User: My target is the actinomycete sporulation protein SsgA: MHHPTDPTNGCRSVREPEVLRRTLSIRVLLSADEAVQLRVRFVHDPADPLAVRMDFPGSPDDIAPWIFSRDLLYAGLRVPSGEGDVRVWPPCPCHGLGAVRILLRSSFAAAVLFVPADELREWLDETFASVPAGEESAHMSWEGPLERLLRPG

My starting binder is a nanobody: QVQLVESGGGPVEAGGSLRLSCAASGRTSGAYTFAWFRQAPGKEREFLSVLNGFFGFTSIADSVKGRFTMSRDPAKITVYLQMNGLKPEDTAVYYCAAGSPLLVLGVRSPEGYADWGQGTQVTVSS

Computed backbone of the complex, before any changes:
């Protein structure tokens, strides 16, 4: 067992991979032919290695990020991916923008995001270089999930 | 269930300005989508502007771009519509509407908005 976040631990601690962040310029669809351009930030935290977080720097600080499966997002670069409230499609091979399309849904509303595929792929490749596919459980903090089970309330 | 109350309407001479306010109460947050619509007698509701807090954008209808500006106070419980260069054609009842943080696709359509104010009359004389 390693102590991933304690630099003063003194025992054989696992070096902890760093949180990876990338800000991209994206388009959000208002209608079939109208969109707004804004910034999005993707975050991968090795302590929660199966997930990717997405938030919007232009929004108030107290708004919770969207959380995706990293594998779901990565698959969406090549084939339609996702289920439920999140769907991802690869870029159109025609004259498109080279953008992945992400659908976010709630019961009564939806948003469609166009995310530059090459930049997203580059960032996801960095996250897989840091925490490889199939090795995510080796990086998961036992303190995170296990703490919830062990804490009262 | 957001309660919305518009104010600031009234008579104004052509070329004048008005600032409409929409006070939101009940369950609100900075992530909500707020929009202004207007309706002249015998016409359908017309989209004017939207402010989406979740993604952090504002959009203004082409018909009023350059004359109307939408904003929100720092407490995020009041949104405003600043209307400059008013024309007789701007005479209408002005409505504030609120919807989901994810209301973006179809944001210009009234059908997406769950909560509406009672409206405030703006009358622009020539």
């Amino acid at each position: 067992m390693h102590h991933p976040t304690d630099p003063t631990n003194g025992c054989r601690s696992v070096r902890e991979p760093e949180v990876l962040r990338r800000t991209l310029s994206i388009r959000v669809l208002l209608s079939a032919d109208e969109a707004v351009q804004l910034r999005v930030r993707f975050v991968h935290d090795p302590a929660d290695p199966l997930a990717v977080r997405m938030d919007f720097p232009g929004s108030p600080d107290d708004i919770a990020p969207w959380i995706f499966s990293r594998d779901l997002l990565y698959a969406g670069l090549r084939v339609p991916s996702g289920e439920g409230d999140v769907r991802v499609w690869p870029p159109c091979p025609c004259h498109g923008l080279g953008a992945v399309r992400i659908l976010l849904r709630s019961s009564f509303a939806a948003a469609v995001l166009f995310v530059p595929a090459d930049e997203l792929r580059e960032w996801l490749d960095e996250t897989f270089a840091s925490v490889p596919a199939g090795e995510e459980s080796a990086h998961m903090s036992w303190e995170g999930p296990l703490e919830r089970l062990l804490r009262p309330g | 269930q957001v309660q919305l109350v518009e104010s600031g309407g009234g008579p104004v001479e052509a070329g004048g300005s008005l600032r409409l306010s929409c006070a939101a109460s009940g369950r609100t947050s900075g992530a909500y989508t707020f929009a202004w619509f207007r309706q002249a007698p015998g016409k359908e509701r017309e989209f004017l502007s939207v402010l989406n807090g979740f993604f952090g954008f504002t959009s203004i209808a082409d018909s009023v771009k350059g004359r109307f500006t939408m904003s929100r106070d720092p407490a995020k419980i009041t949104v405003y519509l600043q209307m400059n260069g008013l024309k007789p054609e701007d005479t209408a009842v002005y409505y504030c509407a609120a919807g989901s943080p994810l209301l973006v696709l179809g944001v210009r359509s009234p059908e997406g908005y769950a909560d509406w104010g009672q409206g405030t009359q703006v009358t622009v004389s020539s």

How does it sit?

Expert: With each chain numbered sequentially, binder CDR3 lies along the target's strands, making backbone hydrogen bonds to target Leu30 and Ala110 and a salt bridge to Glu34. Binder CDR2 sets Phe54, Phe55 and Phe57 against a hydrophobic surface, and Ala31 in CDR1 touches target Ile63. Every structure and binding verdict here is computed, not measured.

User: Binder Val104 touches target Val28 and Ala111. If Val104Ile were the only change, would binding stay the same?

Expert: No, it is predicted to fall sharply. Isoleucine keeps target Ala111 but trades Val28 for Leu30. The site probably has little room for an extra carbon.

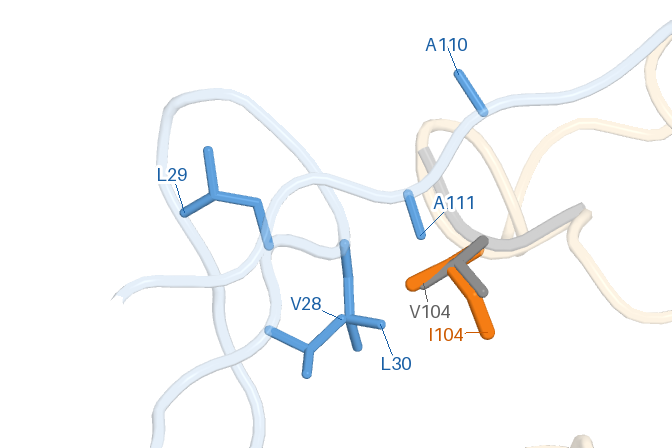
Val104Ile near target Val28, Leu30 and Ala111, with the old side chain gray, the new one orange and target residues blue. The close-ups each come from a single predicted structure, whose polar contacts are dashed; only those that persist from model to model count as bonds in the text.

User: Binder Leu102 nestles against target Trp66, Leu104, Arg105, Ser106 and Ala109, with a backbone hydrogen bond to Ala110. Would I regret ordering Leu102Phe?

Expert: Probably; predicted binding gets much worse. Phenylalanine retains only target Trp66 and loses the backbone bond, suggesting that its rigid ring cannot settle where leucine does.

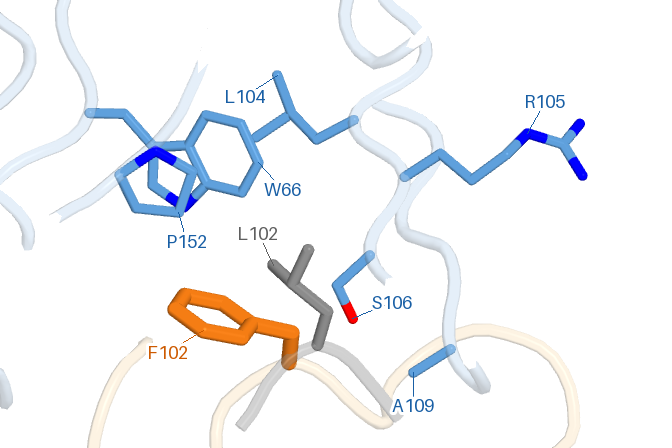
Leu102Phe near target Trp66, Leu104 and Ala109.

User: Could Leu102Asn, in that same pocket, give a tighter hold?

Expert: No, the modelled hold is far looser, and the mutant has no reliable placement. Asparagine is close to leucine in size, but burying its polar amide among hydrophobic groups is likely costly.

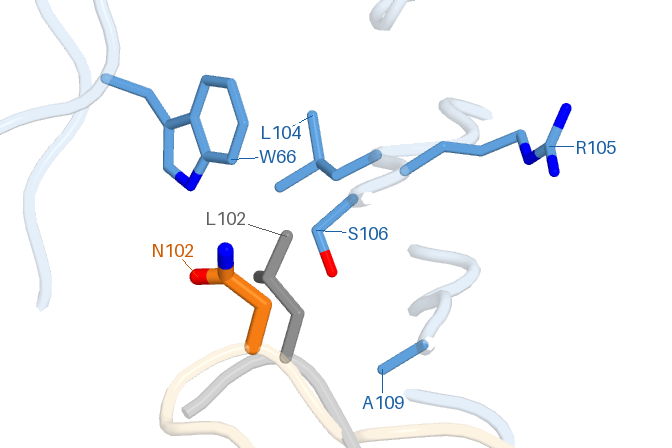
Leu102Asn laid onto the earlier pose, near target Trp66, Leu104 and Ala109.

User: Binder Gly56 grazes target Gly58 and Ser59. Does Gly56Leu weaken or strengthen the association?

Expert: It weakens it greatly in the prediction. Leucine rests against both residues and other contacts appear, so the contacts don't explain the loss. Perhaps CDR2 needs glycine's backbone freedom.

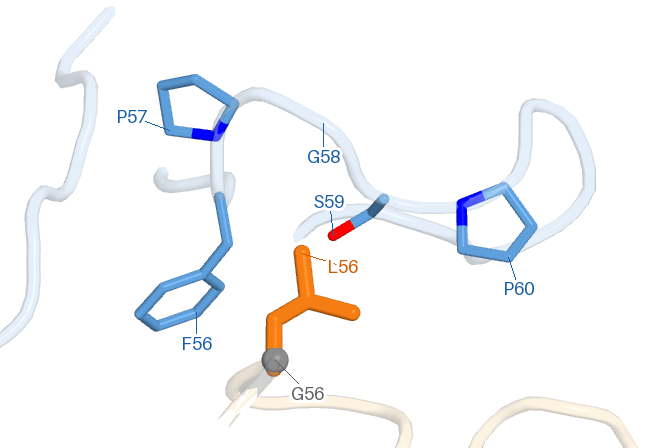
Gly56Leu near target Gly58 and Ser59.

User: Binder Gly53 lightly brushes target Ser59, Pro60 and Ile63. Does Gly53Tyr make the binder stick better?

Expert: No, it is expected to bind much worse. No dependable pose emerges. Replacing glycine may distort the binder's loop or crowd its approach to the target.

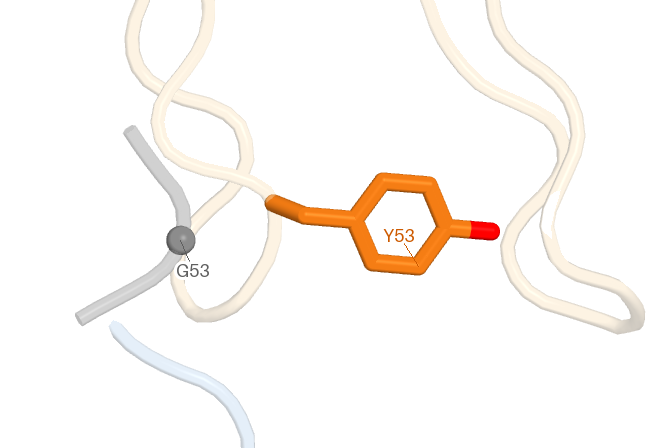
Gly53Tyr laid onto the earlier pose, with no target residue close enough to draw.

User: Binder Phe55 sits against target Phe56, Leu104, Ala111 and Leu113. With Phe55Ile as the only difference, would binding hold steady?

Expert: No, computed binding drops steeply, and the binder's position becomes uncertain. Isoleucine is still hydrophobic, but probably lacks the reach and flat surface to span this patch.

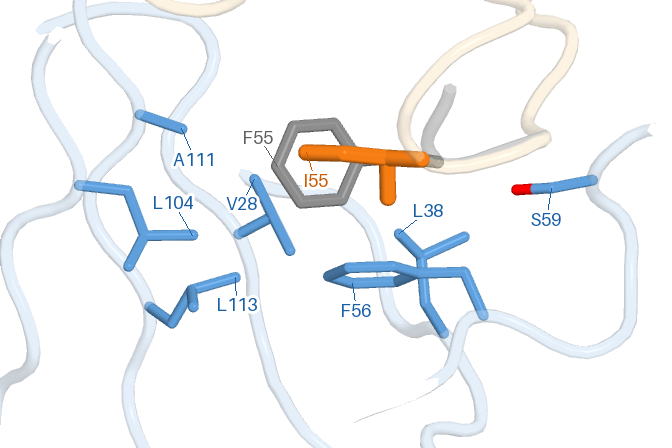
Phe55Ile near target Phe56, Leu104, Ala111 and Leu113.

User: Binder Leu105 touches target Ser31 and shares a backbone hydrogen bond with Ala110. Is Leu105Asp a swap I'd regret?

Expert: Probably; predicted binding is far worse, with no trustworthy pose. A charge beside paired backbones may be hard to keep hydrated, and aspartate generally suits strands poorly.

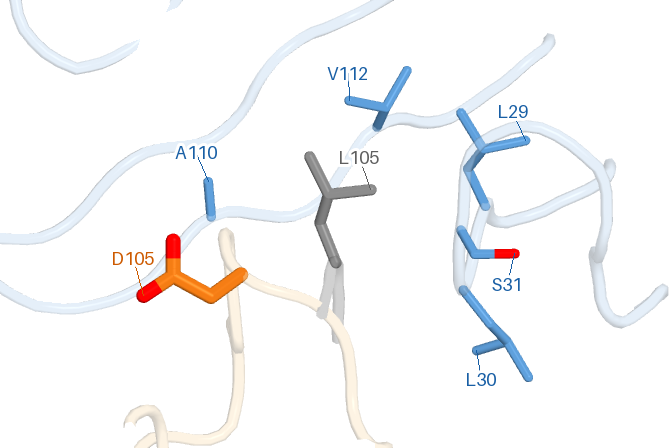
Leu105Asp laid onto the earlier pose, near target Leu29, Ser31 and Ala110.

User: Binder Arg108 forms the salt bridge with target Glu34. Could Arg108Ile tighten the grip?

Expert: No, a much looser grip is predicted. Isoleucine makes no lasting target contact, and binder Leu105 leaves target Ser31. Losing the charge pair plausibly frees this end of the interface.

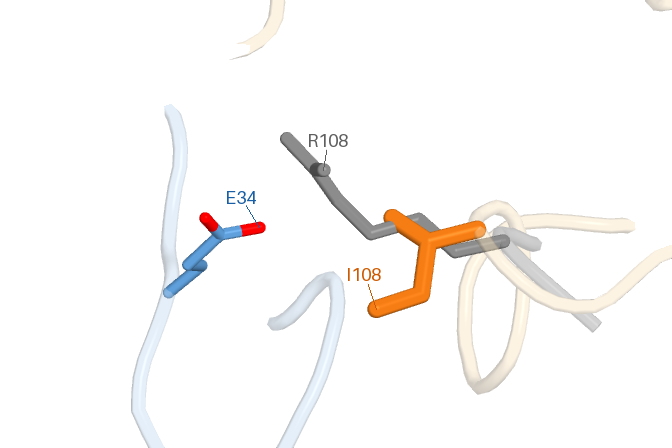
Arg108Ile near target Glu34.

User: Back at binder Val104, beside target Val28 and Ala111, does Val104Leu strengthen or weaken the association?

Expert: It greatly weakens the modelled association. Leucine keeps only target Val28, the binder shifts, and binder Phe55 loses target Ala111 and Leu113. Both larger side chains fare badly, which suggests a valine-sized space.

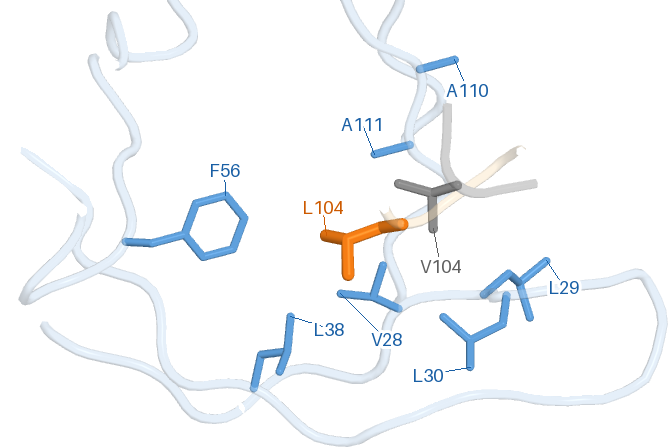
Val104Leu near target Val28, Leu30 and Ala111.

User: Binder Gly106 makes a backbone hydrogen bond to target Leu30. In your view, does Gly106Ile improve binding?

Expert: No, expected binding is much poorer, and the mutant cannot be placed with confidence. A bulky, branched side chain may prevent the close approach that backbone pairing requires.

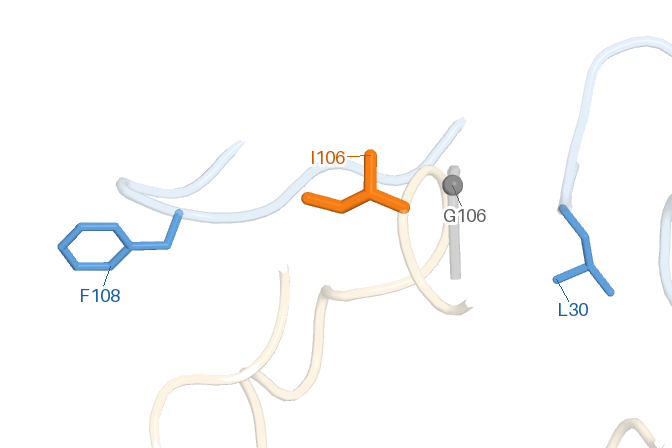
Gly106Ile near target Leu30 and Phe108.

User: Binder Leu105 lies against target Ser31 and pairs with Ala110. Would Leu105Glu alone leave binding unchanged?

Expert: No, a large decrease is predicted. Glutamate finds no stable partner, and the pose shifts, parting binder Leu102 from target Trp66. With both acids faring badly, negative charge or lost hydrophobic packing seems a likelier cause than length.

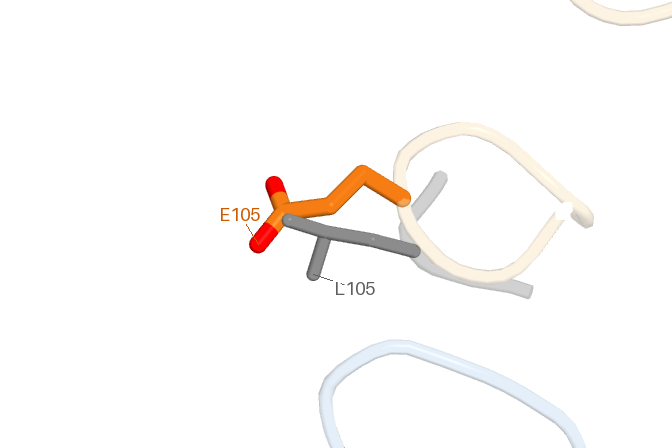
Leu105Glu with the old binder laid onto the new pose and no target residue close enough to draw.

User: Would I regret Arg108Tyr, which replaces the binder's salt bridge partner for target Glu34?

Expert: Probably; computed binding gets worse, though less severely than with isoleucine. Tyrosine touches and hydrogen-bonds to target Glu34, but binder Gly106 and Val107 lose their contacts with target Leu30. A neutral hydrogen bond seems only a partial substitute for the charge pair.

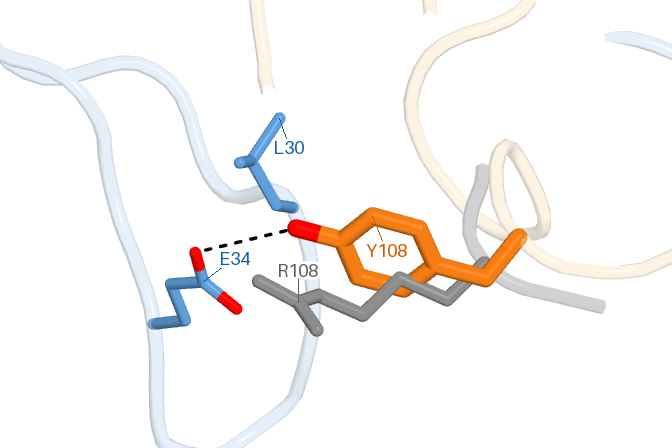
Arg108Tyr near target Leu30 and Glu34.

User: Binder Gly53 only skims target Ser59, Pro60 and Ile63. Could Gly53Leu give a firmer hold?

Expert: No, the predicted hold is far weaker. Leucine gains no steady contact, the pose moves, and binder Leu105 loses target Ser31. As with tyrosine, the loop may not accommodate a side chain here.

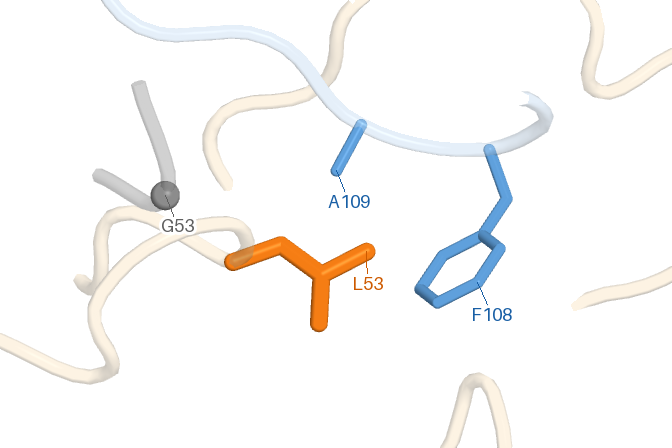
Gly53Leu with the old binder laid onto the new pose, near target Phe108 and Ala109.

User: Binder Phe55 spans target Phe56, Leu104, Ala111 and Leu113. Does Phe55Val weaken or strengthen the association?

Expert: It weakens it severely in the prediction, leaving no credible pose. Together with isoleucine, this suggests that a smaller, branched side chain cannot fill the ring's space.

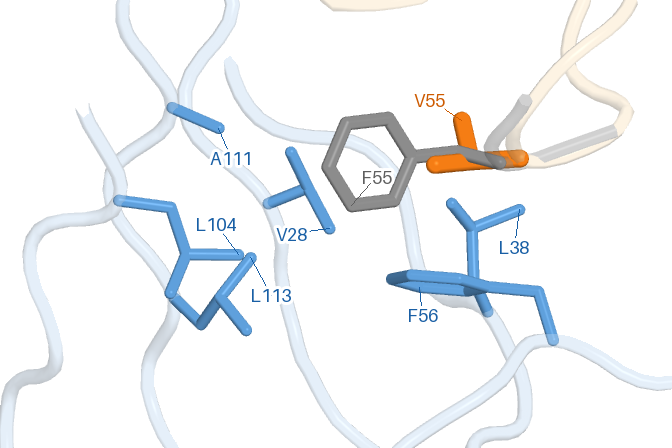
Phe55Val near target Phe56, Leu104, Ala111 and Leu113.

User: My panel also has Arg108Lys, at the binder's salt bridge to target Glu34. Does it stick better?

Expert: Yes, predicted binding improves, and this mutant becomes the working design. Lysine keeps the salt bridge that isoleucine and tyrosine lack, supporting a need for positive charge. The contacts don't explain its advantage over arginine.

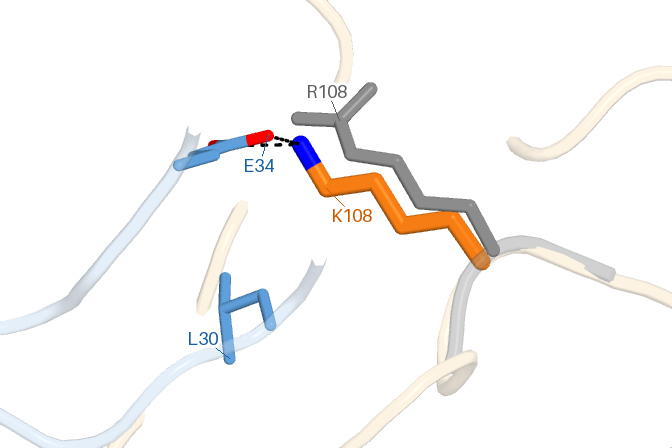
Arg108Lys near target Leu30 and Glu34.

User: Binder Leu102 occupies the pocket by target Trp66, Leu104 and Ala109. If Leu102Val were the only difference from the new working design, would binding stay the same?

Expert: No, it is expected to fall a long way. The binder takes a different pose, with valine against target Ser31 and Val112. Given phenylalanine and asparagine too, the pocket appears to need both leucine's shape and its hydrophobicity.

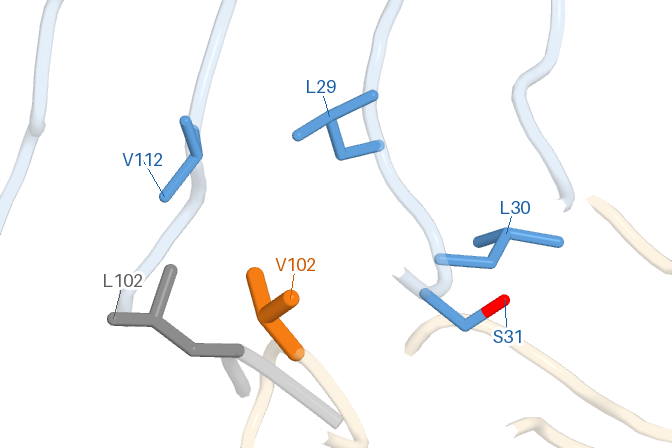
Leu102Val with the old binder laid onto the new pose, near target Ser31 and Val112.

User: Binder Phe54 rests on target Phe56, Ile63 and Trp66. Is Phe54Glu something I'd regret ordering?

Expert: No, it improves predicted binding and joins Arg108Lys in the working design. Glutamate hydrogen-bonds to target Trp66, presumably at the indole NH. The ring's packing goes, while binder Phe55 loses target Leu113 and binder Val104 loses target Val28. The new bond may outweigh those losses if the charge stays partly exposed to water.

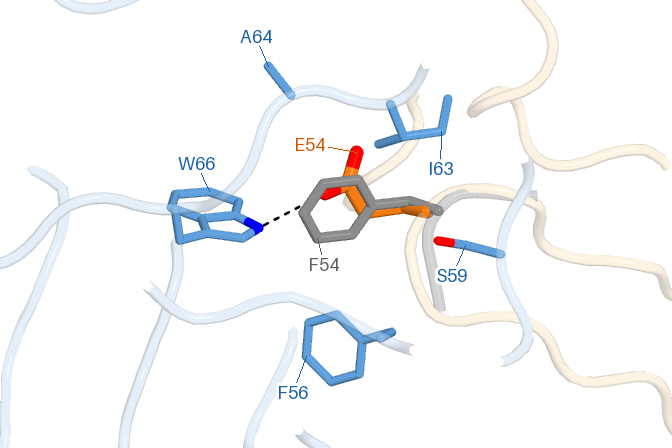
Phe54Glu near target Phe56, Ile63 and Trp66.

User: Binder Gly53 still just brushes target Ser59, Pro60 and Ile63. Could Gly53Pro tighten the hold?

Expert: No, the modelled hold is much looser. Proline meets target Pro60, but binder Val107 loses target Leu30. Every replacement tried here fares badly, so glycine's small size or flexibility probably matters.

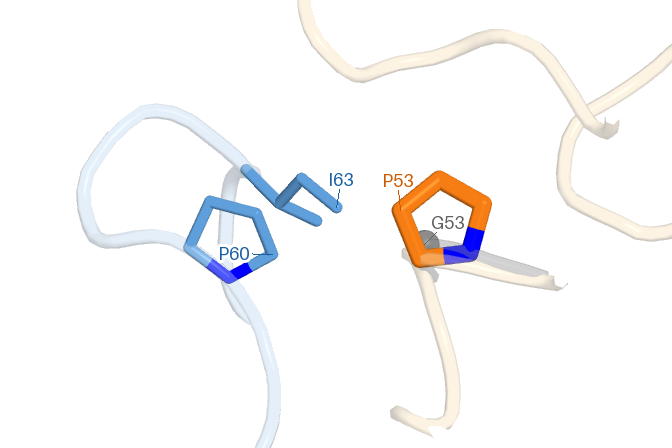
Gly53Pro near target Pro60 and Ile63.

User: Which design comes out best overall?

Expert: The one carrying Phe54Glu and Arg108Lys, which has a confidently modelled interface and is predicted to bind better than the start: QVQLVESGGGPVEAGGSLRLSCAASGRTSGAYTFAWFRQAPGKEREFLSVLNGEFGFTSIADSVKGRFTMSRDPAKITVYLQMNGLKPEDTAVYYCAAGSPLLVLGVKSPEGYADWGQGTQVTVSS

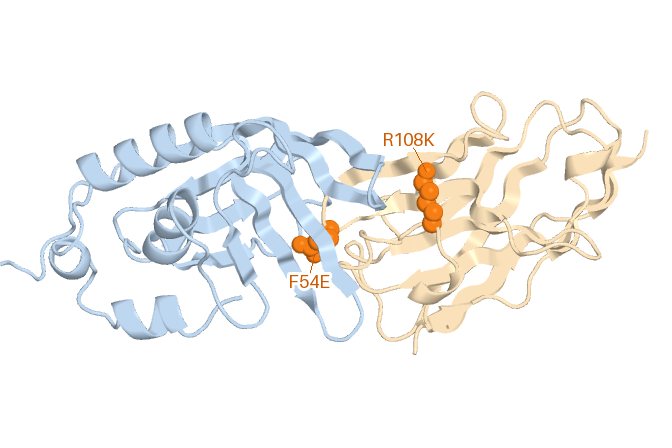
The whole final complex, with the target pale blue, the binder pale orange, and the Phe54Glu and Arg108Lys side chains as orange spheres.

User: What does this target want from a binder?

Expert: The predictions favor closely fitted hydrophobic side chains beside paired backbones. On the binder, that means an aromatic Phe55, Leu102 in the pocket by target Trp66, and a compact Val104 against target Ala111. Binder Leu105 and Gly106 supply backbone bonds to target Ala110 and Leu30. Binder Ala31, Phe57 and Val107 add packing, though no swap tests them.

The favored polar groups have specific partners: glutamate at binder position 54 for target Trp66, and a positive charge at binder position 108, preferably lysine, for target Glu34.

The predictions argue against replacing binder glycines 53, 56 and 106, shrinking Phe55, reshaping Leu102, enlarging Val104, putting an acid at 105 or removing the charge at 108. Even chemically conservative swaps can be costly here, and added contacts alone do not mean better predicted binding.